The binder covered an arginine-rich face of RNA 2',3'-cyclic phosphodiesterase from an unclassified Acidobacteriota bacterium, a surface formed mainly by β-strands and their adjoining loops. All structures and changes in binding described here were computed, not measured.

Target sequence: MRLFVAVELEPRVAAQIAECSRELRRRAEAMAPRARVSWVPPERLHVTVRFIGQADETRVTAIGSALEPALTTRRFDIVAAGMGAFPERGRPRVLWAGVTGGQDALGNLAREVSGRLESCGVARDERPFRPHVTLARIRDPGGLRSGPLLAGLVDQVFGSSPVDAITLFESRPSSSGHVDVPLRRTRLG

Starting binder sequence: GLEELYAELESLLAEVIRDSAALRDMMREMREDAEEIARQGLSDEALEDYVFDVLADILESQGQQEPFFRNPDVFDDVFDLWLEIIRTLRR

Co-folded model of the target and the binder:
């Protein structure tokens, strides 16, 4: 199973992001109809807290047990705002919506989750935590250019989303991309 | 054979990943994921799209997204070779 831990978005915030993502999709199709872009569907929009990767059944069970108790990190809000691409200029490879509030609290949450997962053979992630919502991955940008694509959208505000739980997901392949299967929900303090 | 393909993959990854421990971690992850993807029985078209998405996930999780996307020719070569490895495992 391919596993990750994420925070889900409040439905109204997810809908605001999805509306803006549909505008990006329209622009991309007009600008570069031959570009190969994988758009994240609205039901899969999330903020990844910890990517785990491939796990066998024994490790999945251990991870589930490690995440069974409520977390000590207290509930908080995040603010979803901003849009960007990576690279910022030229031919984009990733399109994302930003998190502009609650980053420190998400960082604390990510450290607690990583700490629980160490006993399961999931190495600690020492890198700076950079929360975001992936909207699309671009296999072949063709004629896409980040600046024109994002024009007028970089300062969008999508809203405040409460964080009161994390969800352990399995990422499964499908004929139309990925399906994220919830395996466990763990409450915050 | 398969081990020659993995040796070539490691050489390509080493063009971007300078740290020995990071390179070993990347190779370990890509070997494990290749074996799992090969077992999933995807159509040829679905396989290619899924392999791309998984590679992008691995690069992000290993802190290598930025370096590889700034070296798109190396990224494309890594993707093509890894897809060939997965196709070889499926046979």
């Amino acid at each position: 199973m391919r596993l990750f831990v994420a925070v889900e978005l409040e439905p109204r915030v997810a809908a605001q992001i999805a509306e803006c993502s549909r505008e990006l999709r329209r622009r991309a199709e007009a600008m570069a109809p031959r570009a190969r872009v994988s758009w994240v569907p609205p039901e899969r929009l999330h903020v990844t807290v910890r990517f785990i990767g491939q796990a066998d059944e024994t490790r999945v069970t251990a991870i589930g047990s490690a995440l069974e108790p409520a977390l000590t990190t207290r509930r908080f809000d995040i603010v979803a705002a901003g849009m960007g691409a990576f690279p910022e200029r030229g031919r984009p490879r990733v399109l994302w919506a930003g998190v502009t509030g609650g980053q420190d609290a998400l960082g604390n949450l990510a450290r607690e989750v990583s700490g629980r997962l160490e006993s399961c053979g999931v190495a600690r992630d020492e890198r700076p935590f950079r929360p975001h919502v992936t909207l699309a991955r671009i296999r072949d940008p063709g004629g896409l250019r980040s600046g024109p694509l994002l024009a007028g959208l970089v300062d969008q505000v999508f809203g405040s989303s409460p964080v009161d739980a994390i969800t352990l997901f399995e990422s499964r392949p499908s004929s139309s991309g990925h399906v994220d299967v919830p395996l466990r929900r763990t409450r915050l303090g | 054979g398969l081990e020659e393909l993995y040796a070539e993959l490691e050489s390509l990854l080493a063009e971007v990943i300078r740290d020995s421990a990071a390179l070993r971690d990347m190779m370990r992850e890509m070997r494990e994921d290749a074996e799992e993807i090969a077992r999933q029985g995807l159509s040829d078209e679905a396989l290619e799209d899924y392999v791309f998405d998984v590679l992008a996930d691995i690069l992000e999780s290993q802190g290598q997204q930025e370096p590889f996307f700034r070296n798109p020719d190396v990224f494309d070569d890594v993707f093509d070779l890894w897809l060939e490895i997965i196709r070889t495992l499926r046979r």

The starting design was a helical minibinder of 91 residues. Its third helix lay against the target's Arg2, Phe51, Arg137 to Arg139 and His178, its second helix reached Gln54 and Pro173, and its fourth and fifth helices met Phe86 and Arg93. Every mutation was made in the binder. Each design was built on and compared with the template, meaning the best design up to that point.

Tyrosine in place of Asp53, in the third helix, was expected to enhance affinity. The aspartate had packed only against target His178, whereas the tyrosine also lay against Arg137 and Ser171 and hydrogen-bonded to the serine. The ring's greater reach probably outweighed the loss of the salt bridges from binder Asp57 and Glu60 to target Arg137. This design became the template.

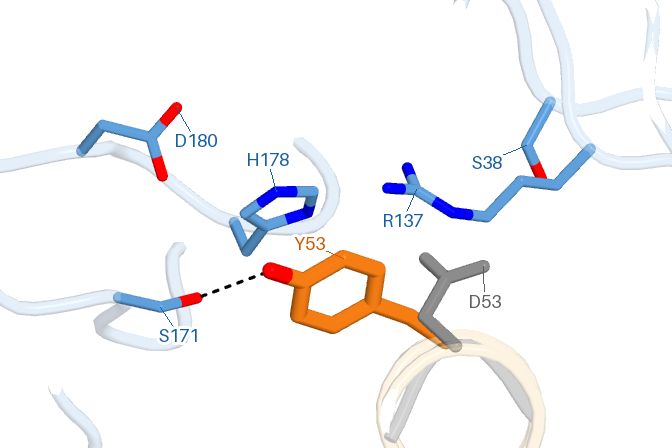
Tyrosine (orange, new) in place of Asp53 (gray, old), with target Ser171, Arg137 and His178 among the residues in blue. In every panel, a dashed line is a polar contact in that particular model; a bond that most other predictions lack is treated as absent in the text.

With phenylalanine in place of Asp49, also in the third helix, predicted binding was weaker. The aspartate had formed salt bridges with target Arg36 and Arg139, while the ring only grazed Ser176 and Gly177. Binder Glu48 picked up a bridge to Arg36, but this apparently did not make up for removing a charge that served two arginines.

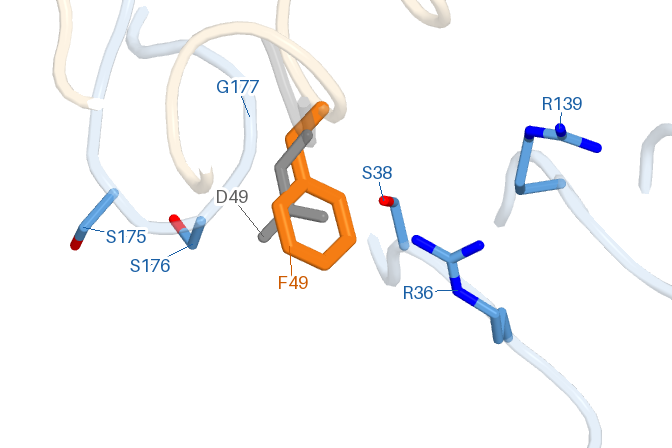
Phenylalanine in place of Asp49, with target Arg36, Arg139, Ser176 and Gly177.

Leucine in place of Phe69, in the fourth helix, underperformed in silico. The phenylalanine had covered target Phe86, Pro87, Arg93 and Val94, but leucine reached only Phe86 and Arg93. A broad, flat ring seemed to suit this largely nonpolar patch better than a smaller, branched side chain.

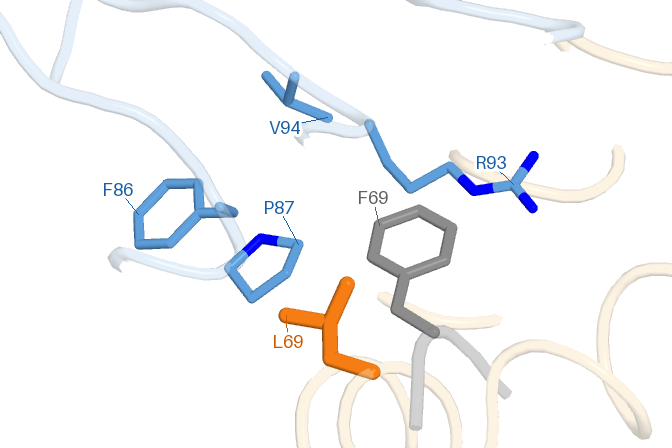
Leucine in place of Phe69, with target Phe86, Pro87, Arg93 and Val94.

Arginine in place of Glu48, glycine in place of Ser61 and aspartate in place of Pro72 together came out ahead in the prediction. Asp72, in the fifth helix, formed salt bridges with target Arg91 and Arg93, where proline had made little contact. Gly61 kept a backbone hydrogen bond to target Arg127 but gave up packing on Phe51, and Arg48 exchanged a salt bridge with target Arg139 for a like-charge approach. The new bridges were a plausible source of the gain, although no mutation was tested alone. All three entered the template.

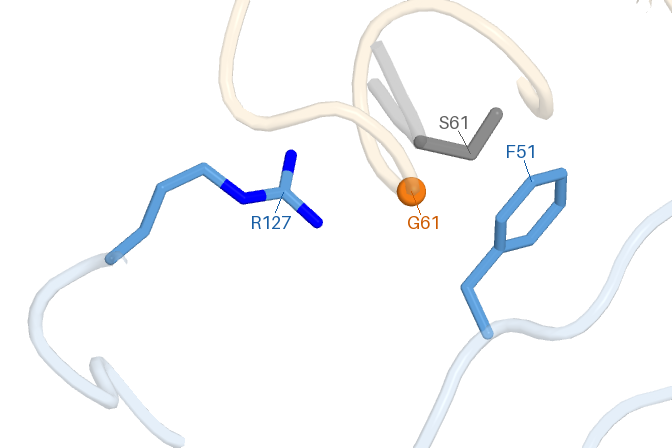
Glycine in place of Ser61, with target Phe51 and Arg127.

Asparagine in place of both Gln40 and Tyr50, with proline in place of Asp72, was expected to reduce affinity sharply. Tyr50 had packed on target Arg172, Pro173 and His178, whereas Asn50 offered just a hydrogen bond to His178. Asn40 scarcely reached Pro173, and the proline removed the bridges to target Arg91 and Arg93. Losses at both ends of the interface probably added up.

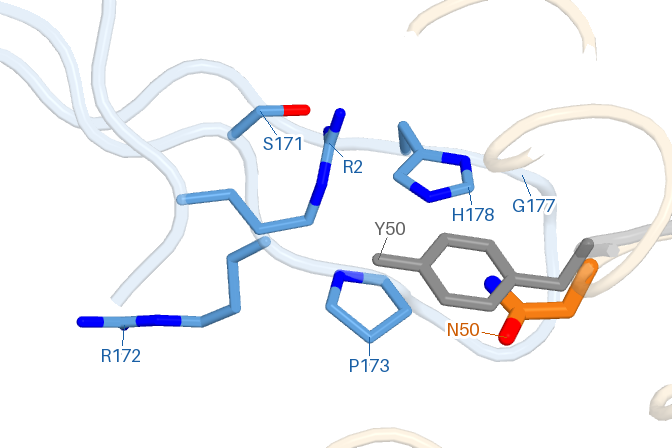
Asparagine in place of Tyr50, with target Arg172, Pro173 and His178.

The next design had lysine in place of Glu36, glutamine in place of Arg48 and Glu66, and glutamate in place of Phe75, and its predicted binding was much weaker. Gln66 lost the packing on target Pro87. However, Lys36 still met target Gln54, Gln48 hydrogen-bonded to Arg139, and Glu75 added a salt bridge to Arg93. The contacts did not explain so large a drop.

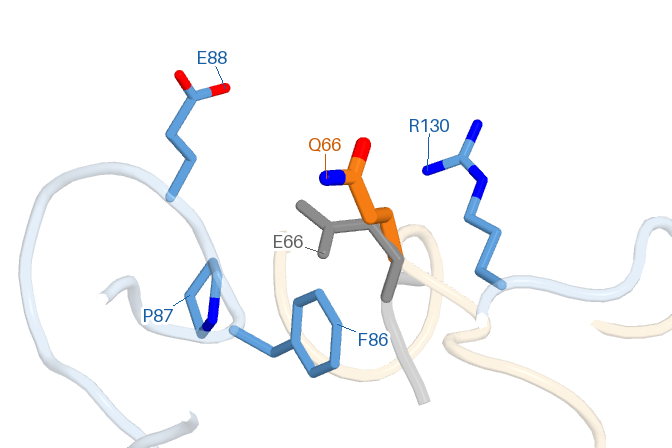
Glutamine in place of Glu66, with target Phe86, Pro87 and Arg130.

Histidine in place of Glu32, glutamate in place of Tyr53, tyrosine in place of Glu60 and leucine in place of Asp72 left the binder far behind in the prediction. The pose shifted. Glu53 bridged to target Arg139 but lacked the tyrosine's contacts with Arg137 and Ser171. Tyr60 traded polar bonds to target His132, Thr134 and Arg137 for packing around Phe86, Leu72 lost both salt bridges, and His32 stayed on Gln54. The new contacts apparently could not replace the old ones.

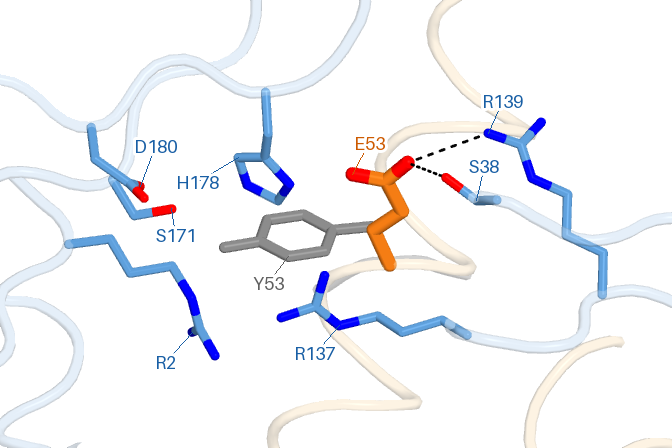
Glutamate in place of Tyr53, with target Arg137, Arg139, Ser171 and His178.

A design with leucine in place of Gln40, alanine in place of Tyr53 and asparagine in place of Gln62 underperformed badly in silico. In its displaced pose, Leu40 left target Pro173, and Asn62 packed on Phe51 instead of bonding to Arg127. Ala53 touched only target Pro173, so removing the ring may have cost the third helix an anchor.

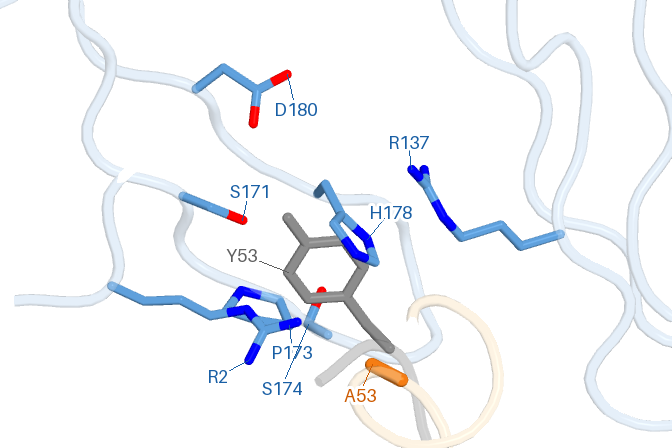
Alanine in place of Tyr53, with target Arg137, Ser171, Pro173 and His178.

Predicted binding was also far weaker with tyrosine in place of Glu32 and Gln65 and serine in place of Tyr53. Tyr32 kept the contact with target Gln54, and Tyr65 extended its packing from Phe86 to Val94. Ser53, however, only brushed target His178, suggesting that a hydroxyl without the ring was too short to span this site.

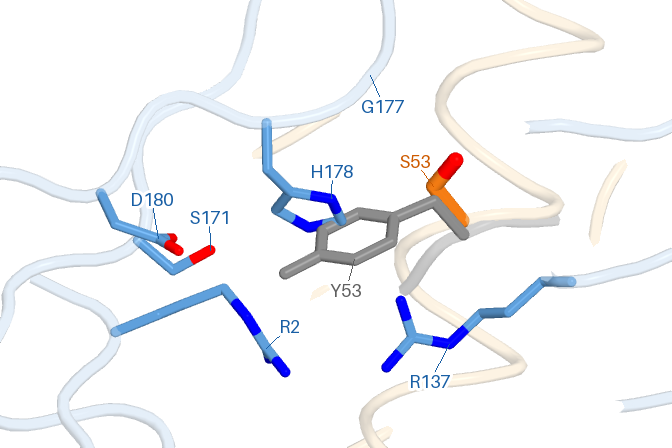
Serine in place of Tyr53, with target Arg137, Ser171 and His178.

Asparagine in place of Asp57, leucine in place of Phe69 and histidine in place of Arg70 were together expected to reduce affinity. The neutral Asn57 packed on target Phe51 but lost the salt bridges to Arg2 and Arg137. Leu69 touched target Pro87 but missed Val94, and His70, replacing a marginal contact, made no stable one. Since leucine had underperformed alone, the cost of the lost charge could not be separated out.

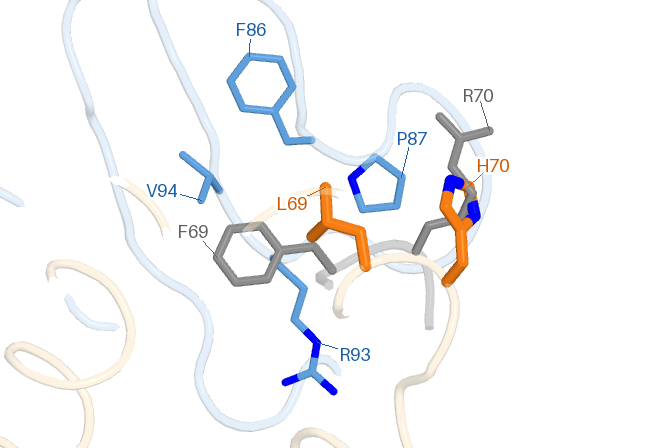
Leucine in place of Phe69 and histidine in place of Arg70, with target Phe86, Pro87, Arg93 and Val94.

With leucine in place of Phe52, phenylalanine in place of Tyr53 and asparagine in place of Gln62, the design came out behind in the prediction. Phe52 had stretched across target Arg137, Ile138 and Arg139, whereas leucine met only Arg139. Phe53 still packed but could not hydrogen-bond to target Ser171 or His178, and Asn62 lost the backbone bond to Arg127. Any of these losses could have contributed.

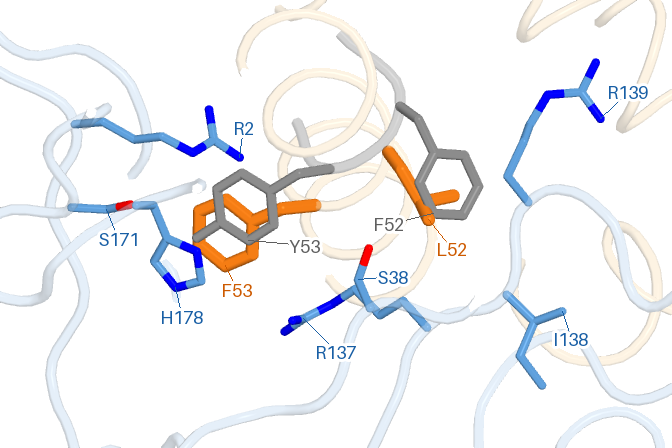
Phenylalanine in place of Tyr53 and leucine in place of Phe52, with target Arg137, Ile138, Arg139, Ser171 and His178.

Serine in place of Tyr53, alanine in place of Gly61 and leucine in place of Phe69 gave much weaker predicted binding. Ser53 retained just a hydrogen bond to target His178, and Leu69 again missed Val94. Ala61 kept the backbone bond to target Arg127 and added packing on Phe51, so the removal of two rings was the likelier cause.

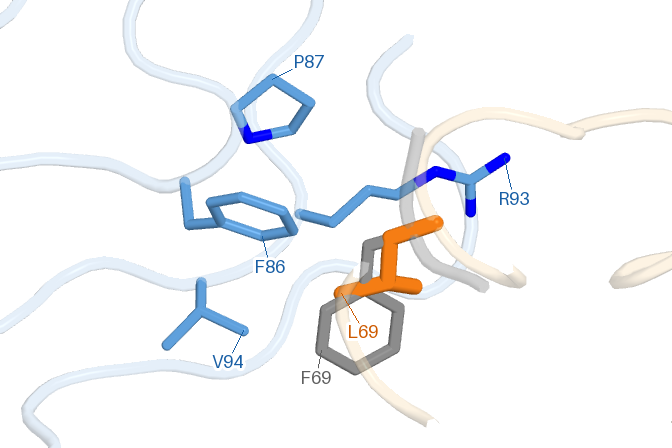
Leucine in place of Phe69, with target Phe86, Pro87, Arg93 and Val94.

A large reduction in affinity was expected from threonine in place of Gln40, glutamate in place of Leu42, methionine in place of Glu45 and tyrosine in place of Phe52. In the template, Gln40 and, marginally, Leu42 had met target Pro173, Phe52 had covered Arg137 to Arg139, and Glu45 had no stable partner. The mutant could not be placed reliably on the target, leaving the cause unresolved.

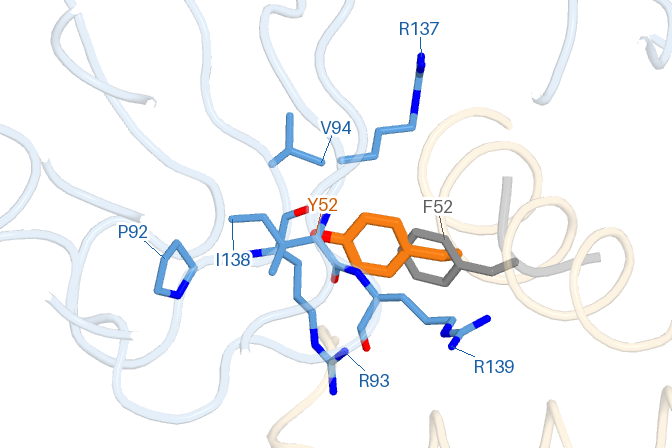
Tyrosine in place of Phe52, laid onto the template's pose, with target Arg137, Ile138 and Arg139.

Glutamate in place of Arg24, leucine in place of Ala56 and alanine in place of Glu60 outperformed the template in silico. Leu56 packed on target Arg137, which alanine had hardly reached. Ala60 gave up the glutamate's bonds to target His132, Thr134 and Arg137, but packed on Phe51 and made a backbone hydrogen bond to Arg127. Position 24 lay away from the interface. Nonpolar packing may have been worth more here than polar groups that are costly to bury, though the mutations were not separated. All three were carried forward.

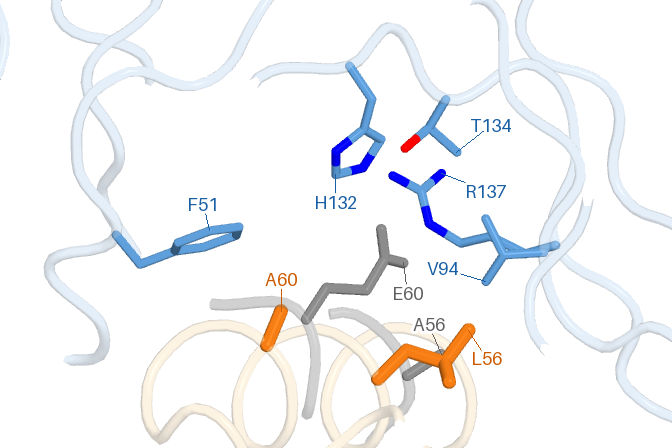
Alanine in place of Glu60 and leucine in place of Ala56, with target Phe51, His132, Thr134 and Arg137.

Predicted binding weakened with phenylalanine in place of Leu42, arginine in place of Tyr53 and isoleucine in place of Val54. Phe42 and Ile54 kept their contacts with target Pro173 and Arg2, respectively. Arg53 preserved the hydrogen bond to target Ser171 and bridged to Asp180, but brought a positive charge close to Arg137. That repulsion may have contributed, as may the loss of the bridge from binder Asp57 to target Arg2, although binder Glu29 gained one.

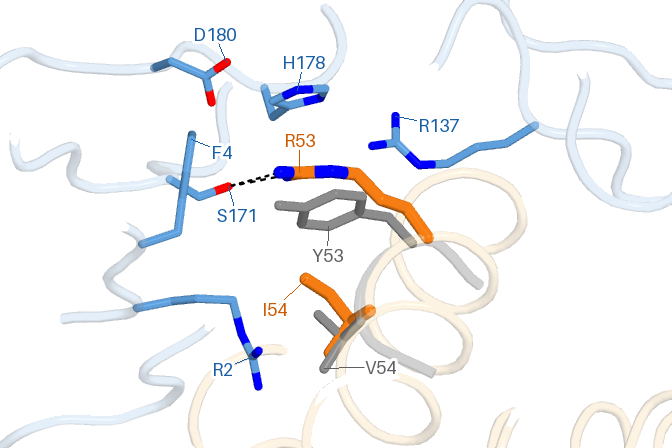
Arginine in place of Tyr53 and isoleucine in place of Val54, with target Arg2, Arg137, Ser171 and Asp180.

Aspartate in place of Glu36, glutamate in place of Gln40, alanine in place of Asp49 and tyrosine in place of Asp57 fell far behind in the prediction. No dependable pose emerged, so the new contacts were unknown. In the template, Glu36 and Gln40 had packed on target Gln54 and Pro173, while Asp49 and Asp57 had bridged to Arg139 and Arg2. Removing both of those charges was a possible cause.

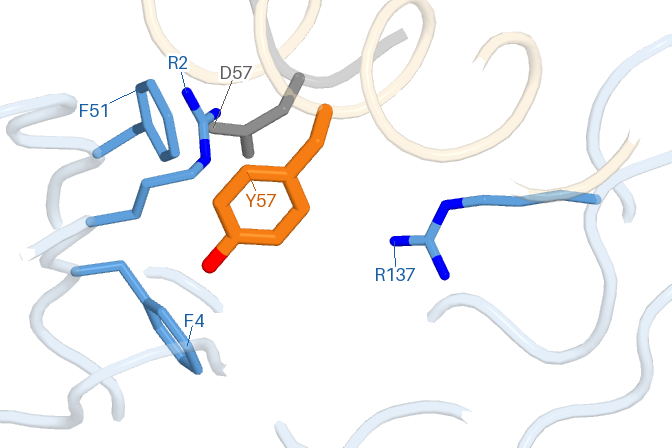
Tyrosine in place of Asp57, with target Arg2, Phe51 and Arg137.

Methionine in place of Phe52, phenylalanine in place of Tyr53 and glutamate in place of Asp57 underperformed by a wide margin in silico. Glu57 preserved the contacts with target Arg2 and Phe51. Met52, like leucine earlier, reached only target Arg139, and Phe53 lost both packing and hydrogen bonding with Ser171. The losses again pointed to these two neighboring positions, without distinguishing between them.

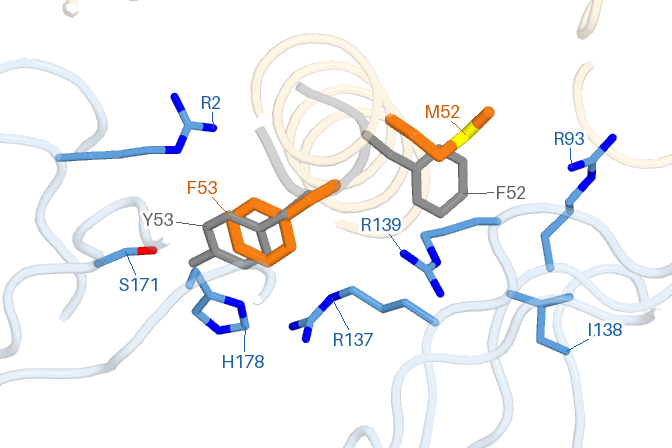
Phenylalanine in place of Tyr53 and methionine in place of Phe52, with target Arg137, Ile138, Arg139, Ser171 and His178.

With alanine in place of Gln40, glutamate in place of Arg70 and Asp73, and tyrosine in place of Phe79, predicted binding was stronger. Ala40 and Tyr79 packed on target Pro173 and Arg139 as their predecessors had, and positions 70 and 73 still had no stable partners. Binder Glu29 gained a salt bridge to target Arg2. The contacts explained little else, although a more negative binder may have suited this basic surface. All four mutations were kept.

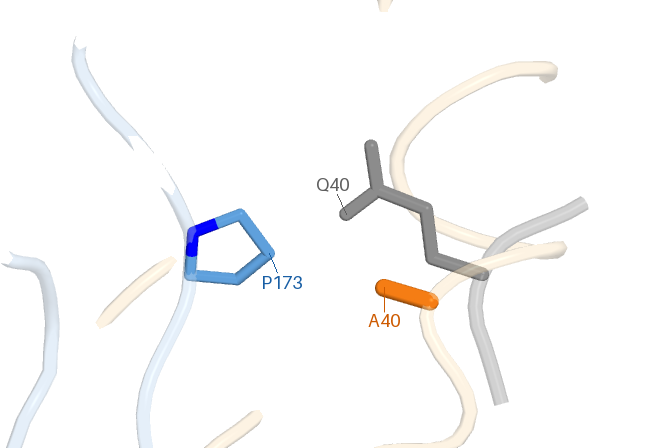
Alanine in place of Gln40, with target Pro173.

This design was the best overall, with a confidently modelled interface and predicted binding far stronger than that of the starting design.

Final binder sequence: GLEELYAELESLLAEVIRDSAALEDMMREMREDAEEIARAGLSDEALRDYVFYVLLDILAGQGQQEPFFENDEVFDDVYDLWLEIIRTLRR

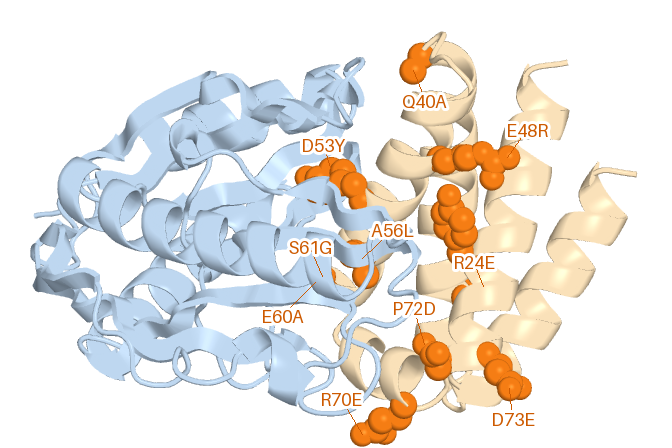
The final complex, with the target in pale blue, the binder in pale orange and side chains that differ from the start as orange spheres.

The predictions favored a binder that combined aromatic packing with well-placed acidic side chains. The clearest preferences, each tested alone, were tyrosine at binder position 53 against target Arg137, Ser171 and His178, phenylalanine at 69 on the patch around target Phe86, and aspartate at 49 facing target Arg36 and Arg139. Combined mutations also supported keeping Tyr50 by target Pro173, Phe52 across target Arg137 to Arg139, and acidic residues at 57, facing target Arg2, and at 72, facing Arg91 and Arg93. The best design further placed leucine at 56 against target Arg137 and small residues at 60 and 61, whose backbone bonded to target Arg127. The predictions argued against shrinking the rings at 50, 52, 53 and 69, putting either charge at 53, or neutralizing the aspartates at 49, 57 and 72.